The target is a DUF4142 domain-containing protein from Hymenobacteraceae.

Target sequence: MAGTMMYGTRSITEATFLTEAASSGMMEVQLGKLALDRSANSEVKKFAQMMVDHHTKANQELTTIASGMNLTLPTTLLEDHQKIVDKLSKLTGSEFDEKYMDEMETAHERDIALFEVVSNGAPTTSVRAFAIRTLPTLRIHEHHADKLDDKVD

Starting binder: SSSRTRRPFRKFIARLLAVYLEQLLAMMDPDDPHTREIIALLAKLKAGEPVPDEEIESVLSKNGGGDFFDLLRPVIAYAEDD

Folding the sequences together gives this model.
Amino acid sequence: MAGTMMYGTRSITEATFLTEAASSGMMEVQLGKLALDRSANSEVKKFAQMMVDHHTKANQELTTIASGMNLTLPTTLLEDHQKIVDKLSKLTGSEFDEKYMDEMETAHERDIALFEVVSNGAPTTSVRAFAIRTLPTLRIHEHHADKLDDKVD
Amino acid sequence: SSSRTRRPFRKFIARLLAVYLEQLLAMMDPDDPHTREIIALLAKLKAGEPVPDEEIESVLSKNGGGDFFDLLRPVIAYAEDD
């Protein structure tokens, strides 16, 4: 095993989590702002405002945690997240609402799955605590997205 | 819409693996004998090629990533929905 590997292996795992969470959170903020601009549905706009507010706060917490670990978070979206933003940016009307709510439900299912793993296994206390603390909010978001996805479909 | 948390996440898992492998490569000696193996796996993941779990586990275990694979194993075990 290379010496760099011994020192960095657990850090790489947590860096992966922080990178994914940061990019997903940035996407959710960007899509929330887009929905506030594009949607005429008051329930979608209320949900979108919640996405902007909560994920902006969560992203700030991620930045603090990463700084304490000497990790640099991405400032641009990962490719898959950028593709989602690009796709929704071309939509308007009810088609936008349908795809936005579907994507928000899916994104939060992925976030929950990842945060559950991290909450049980991350070795860094601040990383694990962040996942534990954030999971209830993510579950609320997913529940709202699921219900709204049914309504806008 | 579905509310189940165990939905197949194959594309999501491939993204997580790709992020991990890129960070791992950034810390590796370019002359490390395992560097080519990691580059090859990364290329398959980015291309969307199916990769057997055994190959992923083998590459990760050889390069100190066994803990990462074990943390994600509950999610990796999902089959794609029909």

Every structure here, and every gain, loss or tie in binding, is computed rather than measured.

Problem: In the binder's first helix, S3 has no steady partner, while Y20 rests against target I12, T13 and T16. What verdict would you give S3N+Y20S for binding?

Solution: Very unfavourable; predicted binding falls far below the start. The variant cannot be placed reliably on the target. Serine is probably too small to cover Y20's patch, though S3N may contribute.

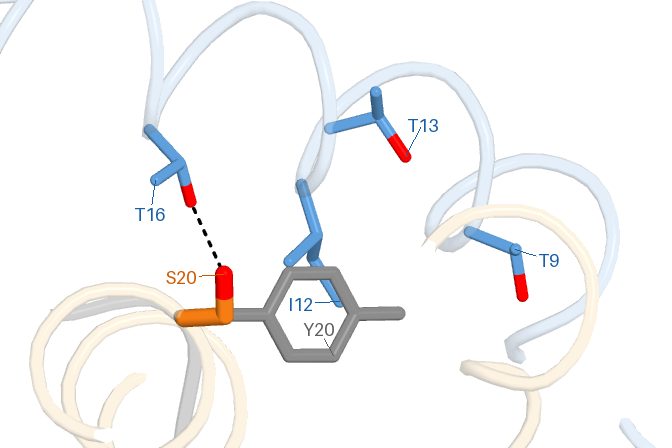
Y20S beside target I12, T13 and T16, with the old side chain gray, the new one orange and target residues blue. Only one of the repeated predictions is pictured each time, with dashes for its possible hydrogen bonds; the discussion ignores those that don't recur across predictions.

Problem: Binder F12 lies against target E20, R110 and L114. Nearby, binder R15 forms salt bridges with target E20 and D80 and touches H81. In which direction does F12R+R15H push binding?

Solution: Steeply downward, by prediction, with no dependable binding arrangement. Arginine at 12 would bring positive charge near target R110, while histidine is short and mostly uncharged, a poor partner for two acids.

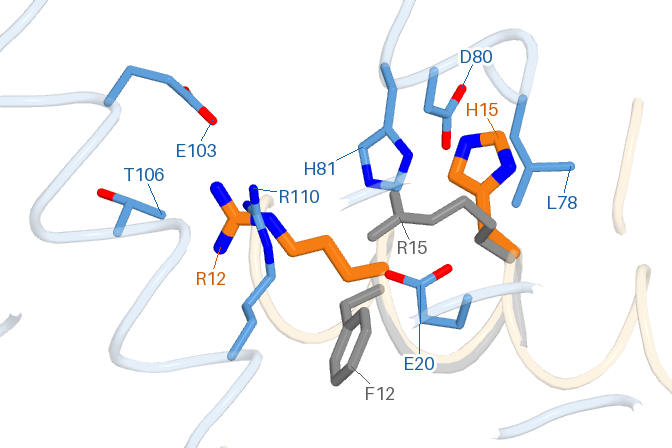
F12R+R15H, overlaid on the earlier pose, near target E20, D80 and R110.

Problem: Binder V19 sits against target T16, T19 and L78, and G65, in the fourth helix, grazes target T9. Would V19I+G65A be preferred over the starting design?

Solution: Yes, it is predicted to bind better and becomes the current lead. I19 keeps the same partners, A65 has no steady one, and binder L16 gains target T16, though Y20 and Q23 lose some contacts. Isoleucine may fill its site better, or alanine may steady the helix.

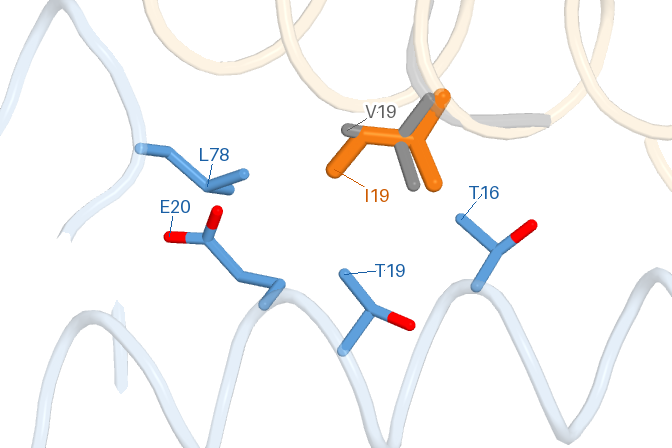
V19I among target T16, T19 and L78.

Problem: Binder R4, early in the first helix, has no consistent contact, while R15 pairs with target E20 and D80. True or false: R4W+R15E would cost binding.

Solution: True; the predicted loss is large, and no convincing complex emerges. Glutamate at 15 would face two acids, likely turning attraction into repulsion.

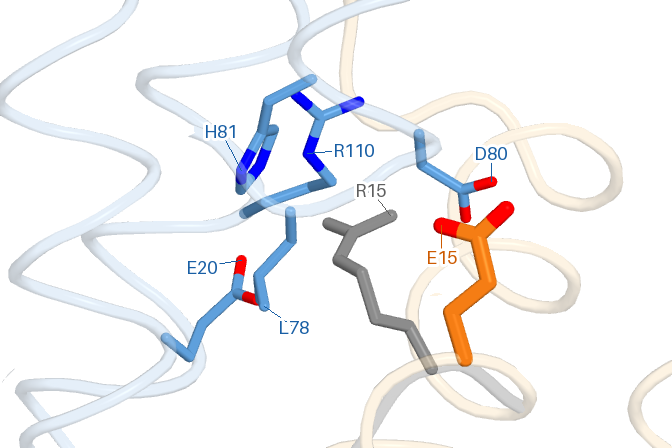
R15E, overlaid on the earlier pose, near target E20 and D80.

Problem: Binder R15 bridges target E20 and D80, and L71, in the fourth helix, leans on target V117. Rate R15L+L71A as a modification to binding.

Solution: Very harmful, most likely; the modelled binder finds no settled position. Leucine cannot form salt bridges and alanine offers less nonpolar surface, so both helices may lose their grip.

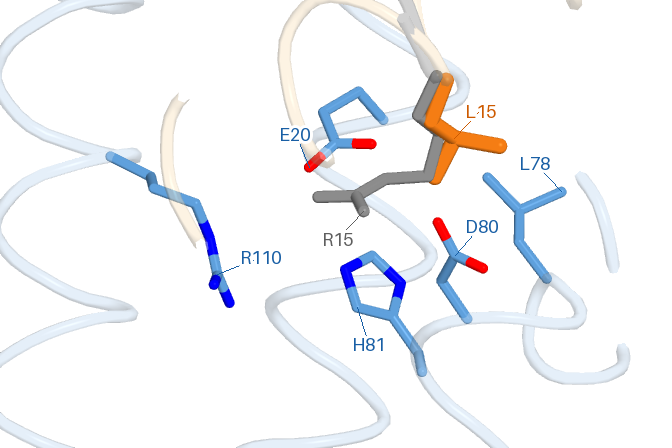
R15L, overlaid on the earlier pose, beside target E20, D80 and H81.

Problem: Binder L24 touches target M5 and I12, and N63, in the third helix, brushes M5. What is your verdict on L24W+N63V?

Solution: Neutral; predicted binding is about flat, and the current lead stays. W24 keeps I12 but not M5, and V63 only skims target T9. These seem to be edge positions, where extra bulk adds little.

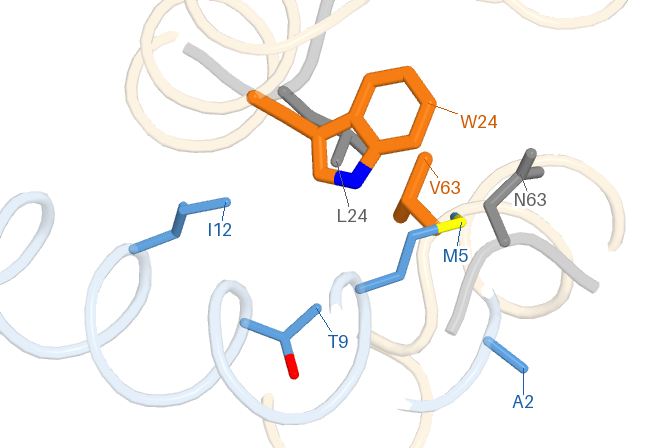
L24W+N63V near target M5, T9 and I12.

Problem: Binder I19 contacts target T16, T19 and L78, while F68, in the fourth helix, covers target T13 and T16. Which way does I19N+F68S push binding?

Solution: Sharply downward in the prediction, leaving the binder's placement uncertain. Both changes replace nonpolar side chains with polar ones, probably undoing the close fit around target T16.

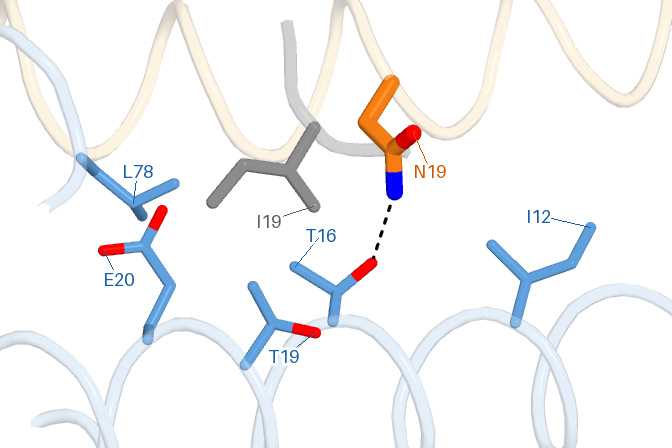
I19N beside target T16, T19 and L78.

Problem: Binder R15 pairs with target E20 and D80, and Q23, two turns along the helix, touches target I12. Would R15F+Q23H be preferred over the current lead?

Solution: No, the current lead is predicted to bind far better. The variant yields no trustworthy complex. A phenyl ring offers the acids neither charge nor conventional hydrogen bonds, a plausible cause, although Q23H cannot be judged separately.

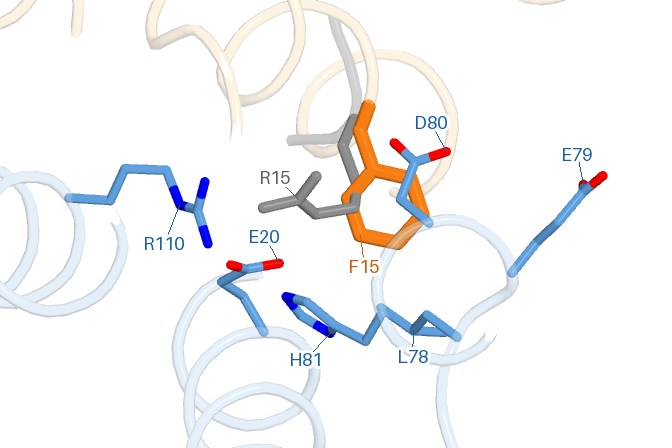
R15F, overlaid on the earlier pose, near target E20, D80 and H81.

Problem: Binder P8, in the first helix, rests on target T106, while the terminal D82 has no regular partner. True or false: P8D+D82Q would cost binding.

Solution: False; predicted binding rises greatly, and this becomes the current lead. D8 only grazes T106, Q82 stays free, and binder Q23 gains a hydrogen bond to target T16. These contacts hardly explain the gain. Removing proline may regularize the helix, and aspartate may suit nearby target R110.

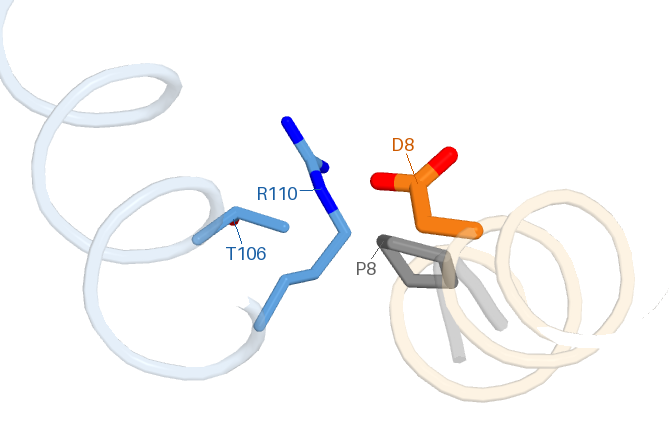
P8D beside target T106 and R110.

Problem: Binder F9 lies across target E109, R110 and A113, and R15 bridges target E20 and D80. Rate F9K+R15Y for binding.

Solution: Strongly harmful, the prediction says. K9 makes no lasting contact. Y15 hydrogen-bonds to E20 and touches D80, but both salt bridges disappear. A neutral hydroxyl probably cannot replace the charge, and losing the ring at 9 may compound the damage.

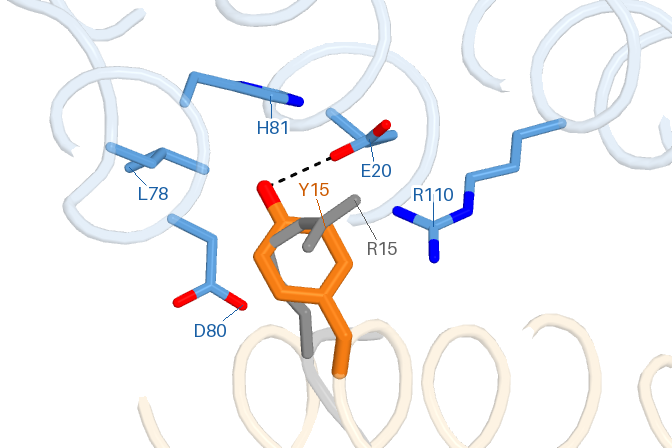
R15Y beside target E20, D80 and H81.

Problem: Binder T5 just reaches target E109, and L71 contacts target F17 and V117. What verdict would you give T5K+L71F?

Solution: Favourable; predicted binding goes up, making this the current lead. K5 forms salt bridges with target E105 and E109. F71 gives up F17 but spans target T13, L114, V117 and V118, and binder P74 gains V117. Better charge pairing and broader nonpolar coverage could each help.

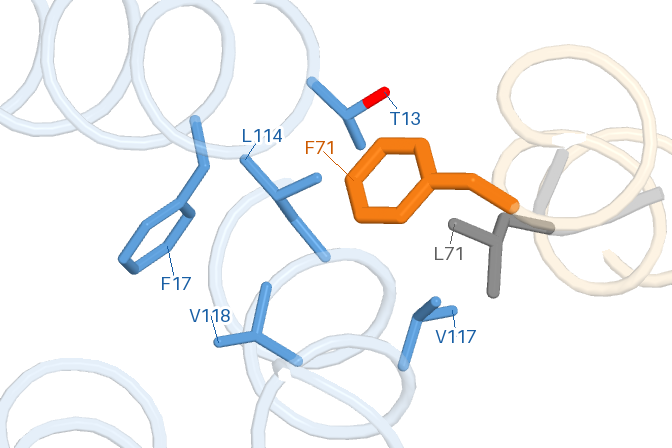
L71F among target T13, L114, V117 and V118.

Problem: In the first helix, binder K11 brushes target D80, and Y20 rests on target I12 and T13. In which direction does K11R+Y20F push binding?

Solution: Nowhere much; predicted binding stays put, so neither change is kept. R11 forms a salt bridge with D80, and F20 adds target T9 to its partners. The tyrosine hydroxyl seems dispensable, and the extra bridge may add little because binder R15 already engages D80.

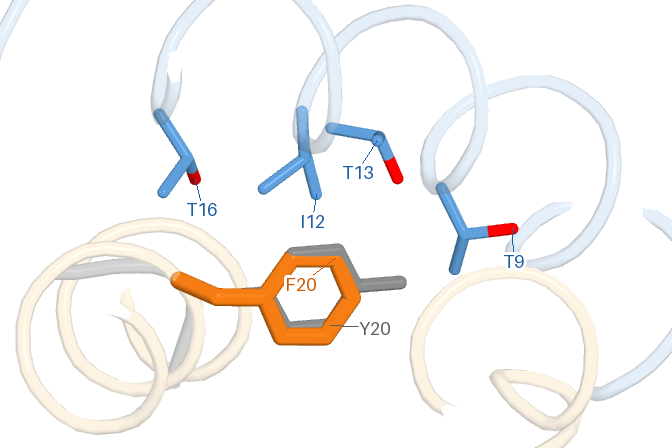
Y20F beside target T9, I12 and T13.

Problem: In the current lead, binder R4 forms a salt bridge with target D102, as R15 does with E20 and D80. Would R4M+R15Q be preferred?

Solution: No, the current lead is expected to bind much better. M4 has no steady partner, and Q15 touches D80 without pairing charges. Binder D8 also loses a salt bridge that the current lead makes with target R110. Long but uncharged side chains appear insufficient for these acidic sites.

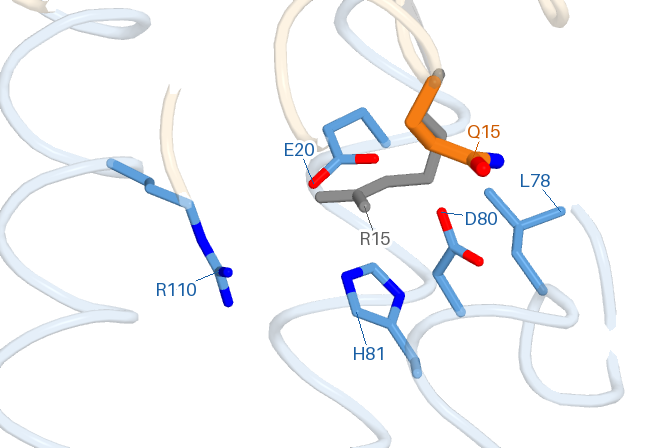
R15Q near target E20 and D80.

Problem: Binder F12 lies against target E20, R110 and L114, beside R15's bridges to target E20 and D80. True or false: F12I+R15Y would cost binding.

Solution: True, heavily so in the prediction, which offers no credible docking position. Tyrosine again removes the charge at 15, and isoleucine, though nonpolar, may lack the ring's reach.

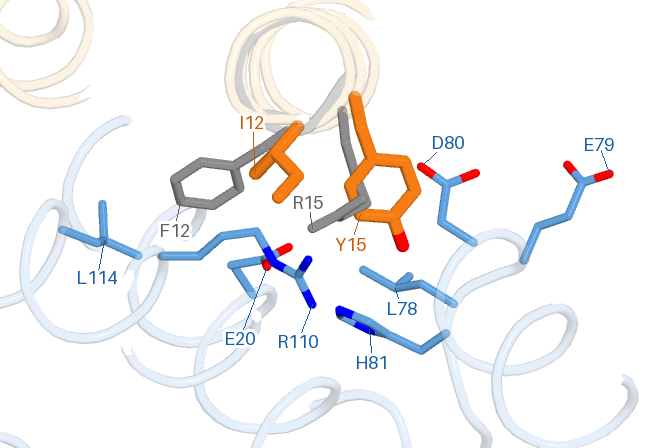
F12I+R15Y, overlaid on the earlier pose, near target E20, D80, R110 and L114.

Problem: Binder F9 contacts target E109, R110 and A113, and I19 contacts target T16, T19 and L78. Rate F9Y+I19V.

Solution: Very harmful, by prediction. Y9 keeps only R110, while V19 retains all its partners. Binder D8 loses target R110, and binder L16 loses target T16. The hydroxyl may displace the ring, but valine also reverses part of an earlier predicted gain, so either change could matter.

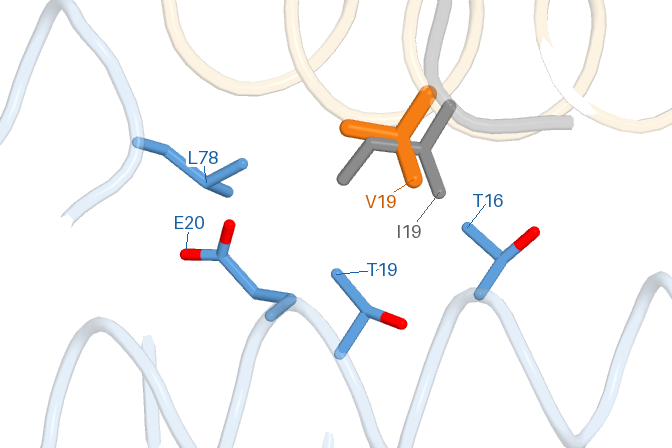
I19V among target T16, T19 and L78.

Problem: Binder Y20 touches target I12 and T13, and L24, a turn later, touches I12. What is your verdict on Y20M+L24Y?

Solution: Neutral; computed binding is roughly level, and the current lead stands. M20 adds target T16 and Y24 adds target T9, while binder R15, I19 and F68 shed some contacts. Position 20 apparently needs nonpolar bulk more than a ring.

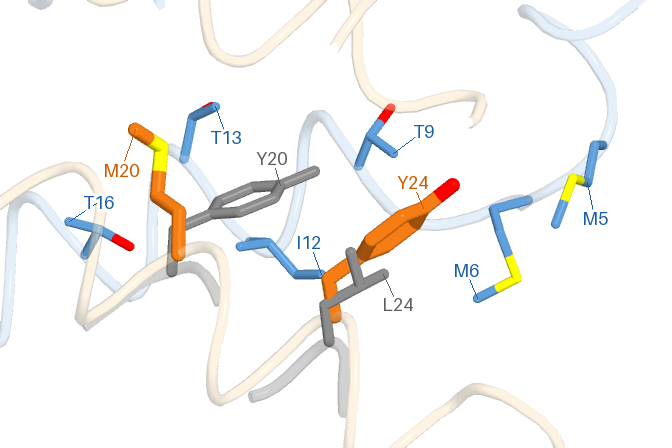
Y20M+L24Y near target T9, I12, T13 and T16.

Problem: Binder R4 pairs with target D102, and R15 with target E20 and D80. Which way does R4E+R15I push binding?

Solution: Downward, the prediction says. E4 has no steady contact, and I15 merely rests against D80. The lost salt bridges are the likely cause, though the contacts do not explain why the drop is milder than with R4M+R15Q.

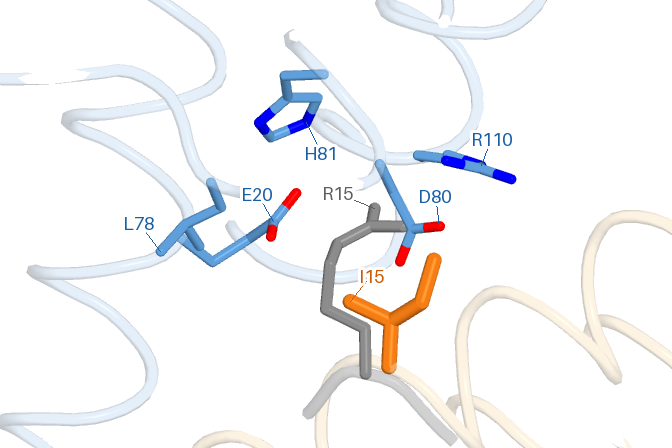
R15I beside target E20, D80 and H81.

Problem: Binder L16 sits among target T16, E20 and L114, and L24 touches target I12. Would L16Y+L24M be preferred over the current lead?

Solution: No, the current lead is predicted to bind better. Y16 keeps those partners and adds target F17, hydrogen-bonding to its backbone, while M24 only grazes I12. Binder D8, F9 and F12 lose target R110, E109 and E20, respectively. The larger ring may nudge the helix out of place, though L24M could contribute.

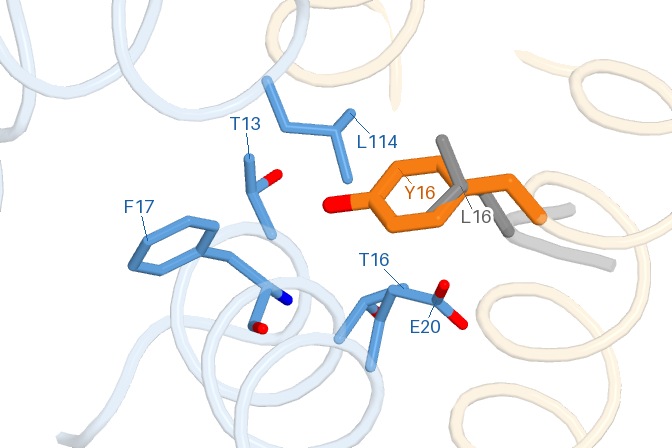
L16Y among target T16, F17, E20 and L114.

The best design overall carries T5K+P8D+V19I+G65A+L71F+D82Q. It is predicted to bind far better than the start, with a confidently modelled interface.

Final binder: SSSRKRRDFRKFIARLLAIYLEQLLAMMDPDDPHTREIIALLAKLKAGEPVPDEEIESVLSKNGAGDFFDFLRPVIAYAEDQ

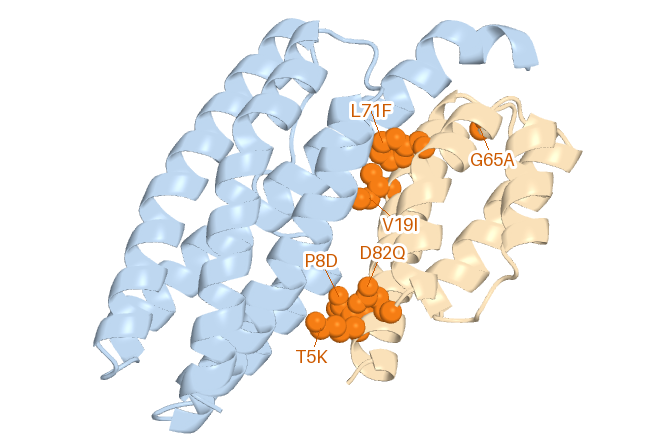
The final complex, with the target pale blue, the binder pale orange and side chains that differ from the start as orange spheres.

The predictions favour a first helix whose charges complement the target's: binder R15 against target E20 and D80, R4 against D102, K5 against E105 and E109, and D8 against R110. Every variant replacing R15 fares worse. Since changes always come in pairs, each residue's importance remains an inference.

They also favour well-fitted nonpolar side chains: binder F9 and F12 around target R110, L16 near L114, and I19 against T16, T19 and L78. From the fourth helix, binder F68 covers target T13 and T16, and F71 covers L114, V117 and V118. Near target I12 there is more freedom: binder position 20 accepts tyrosine, phenylalanine or methionine, and 24 accepts leucine, tryptophan or tyrosine.

The predictions argue against removing the positive charge at binder position 15, putting small or polar residues at 19, 20, 68 or 71, replacing the phenylalanines at 9 and 12, or crowding position 16. Extra contacts are not enough on their own, especially when they displace existing ones.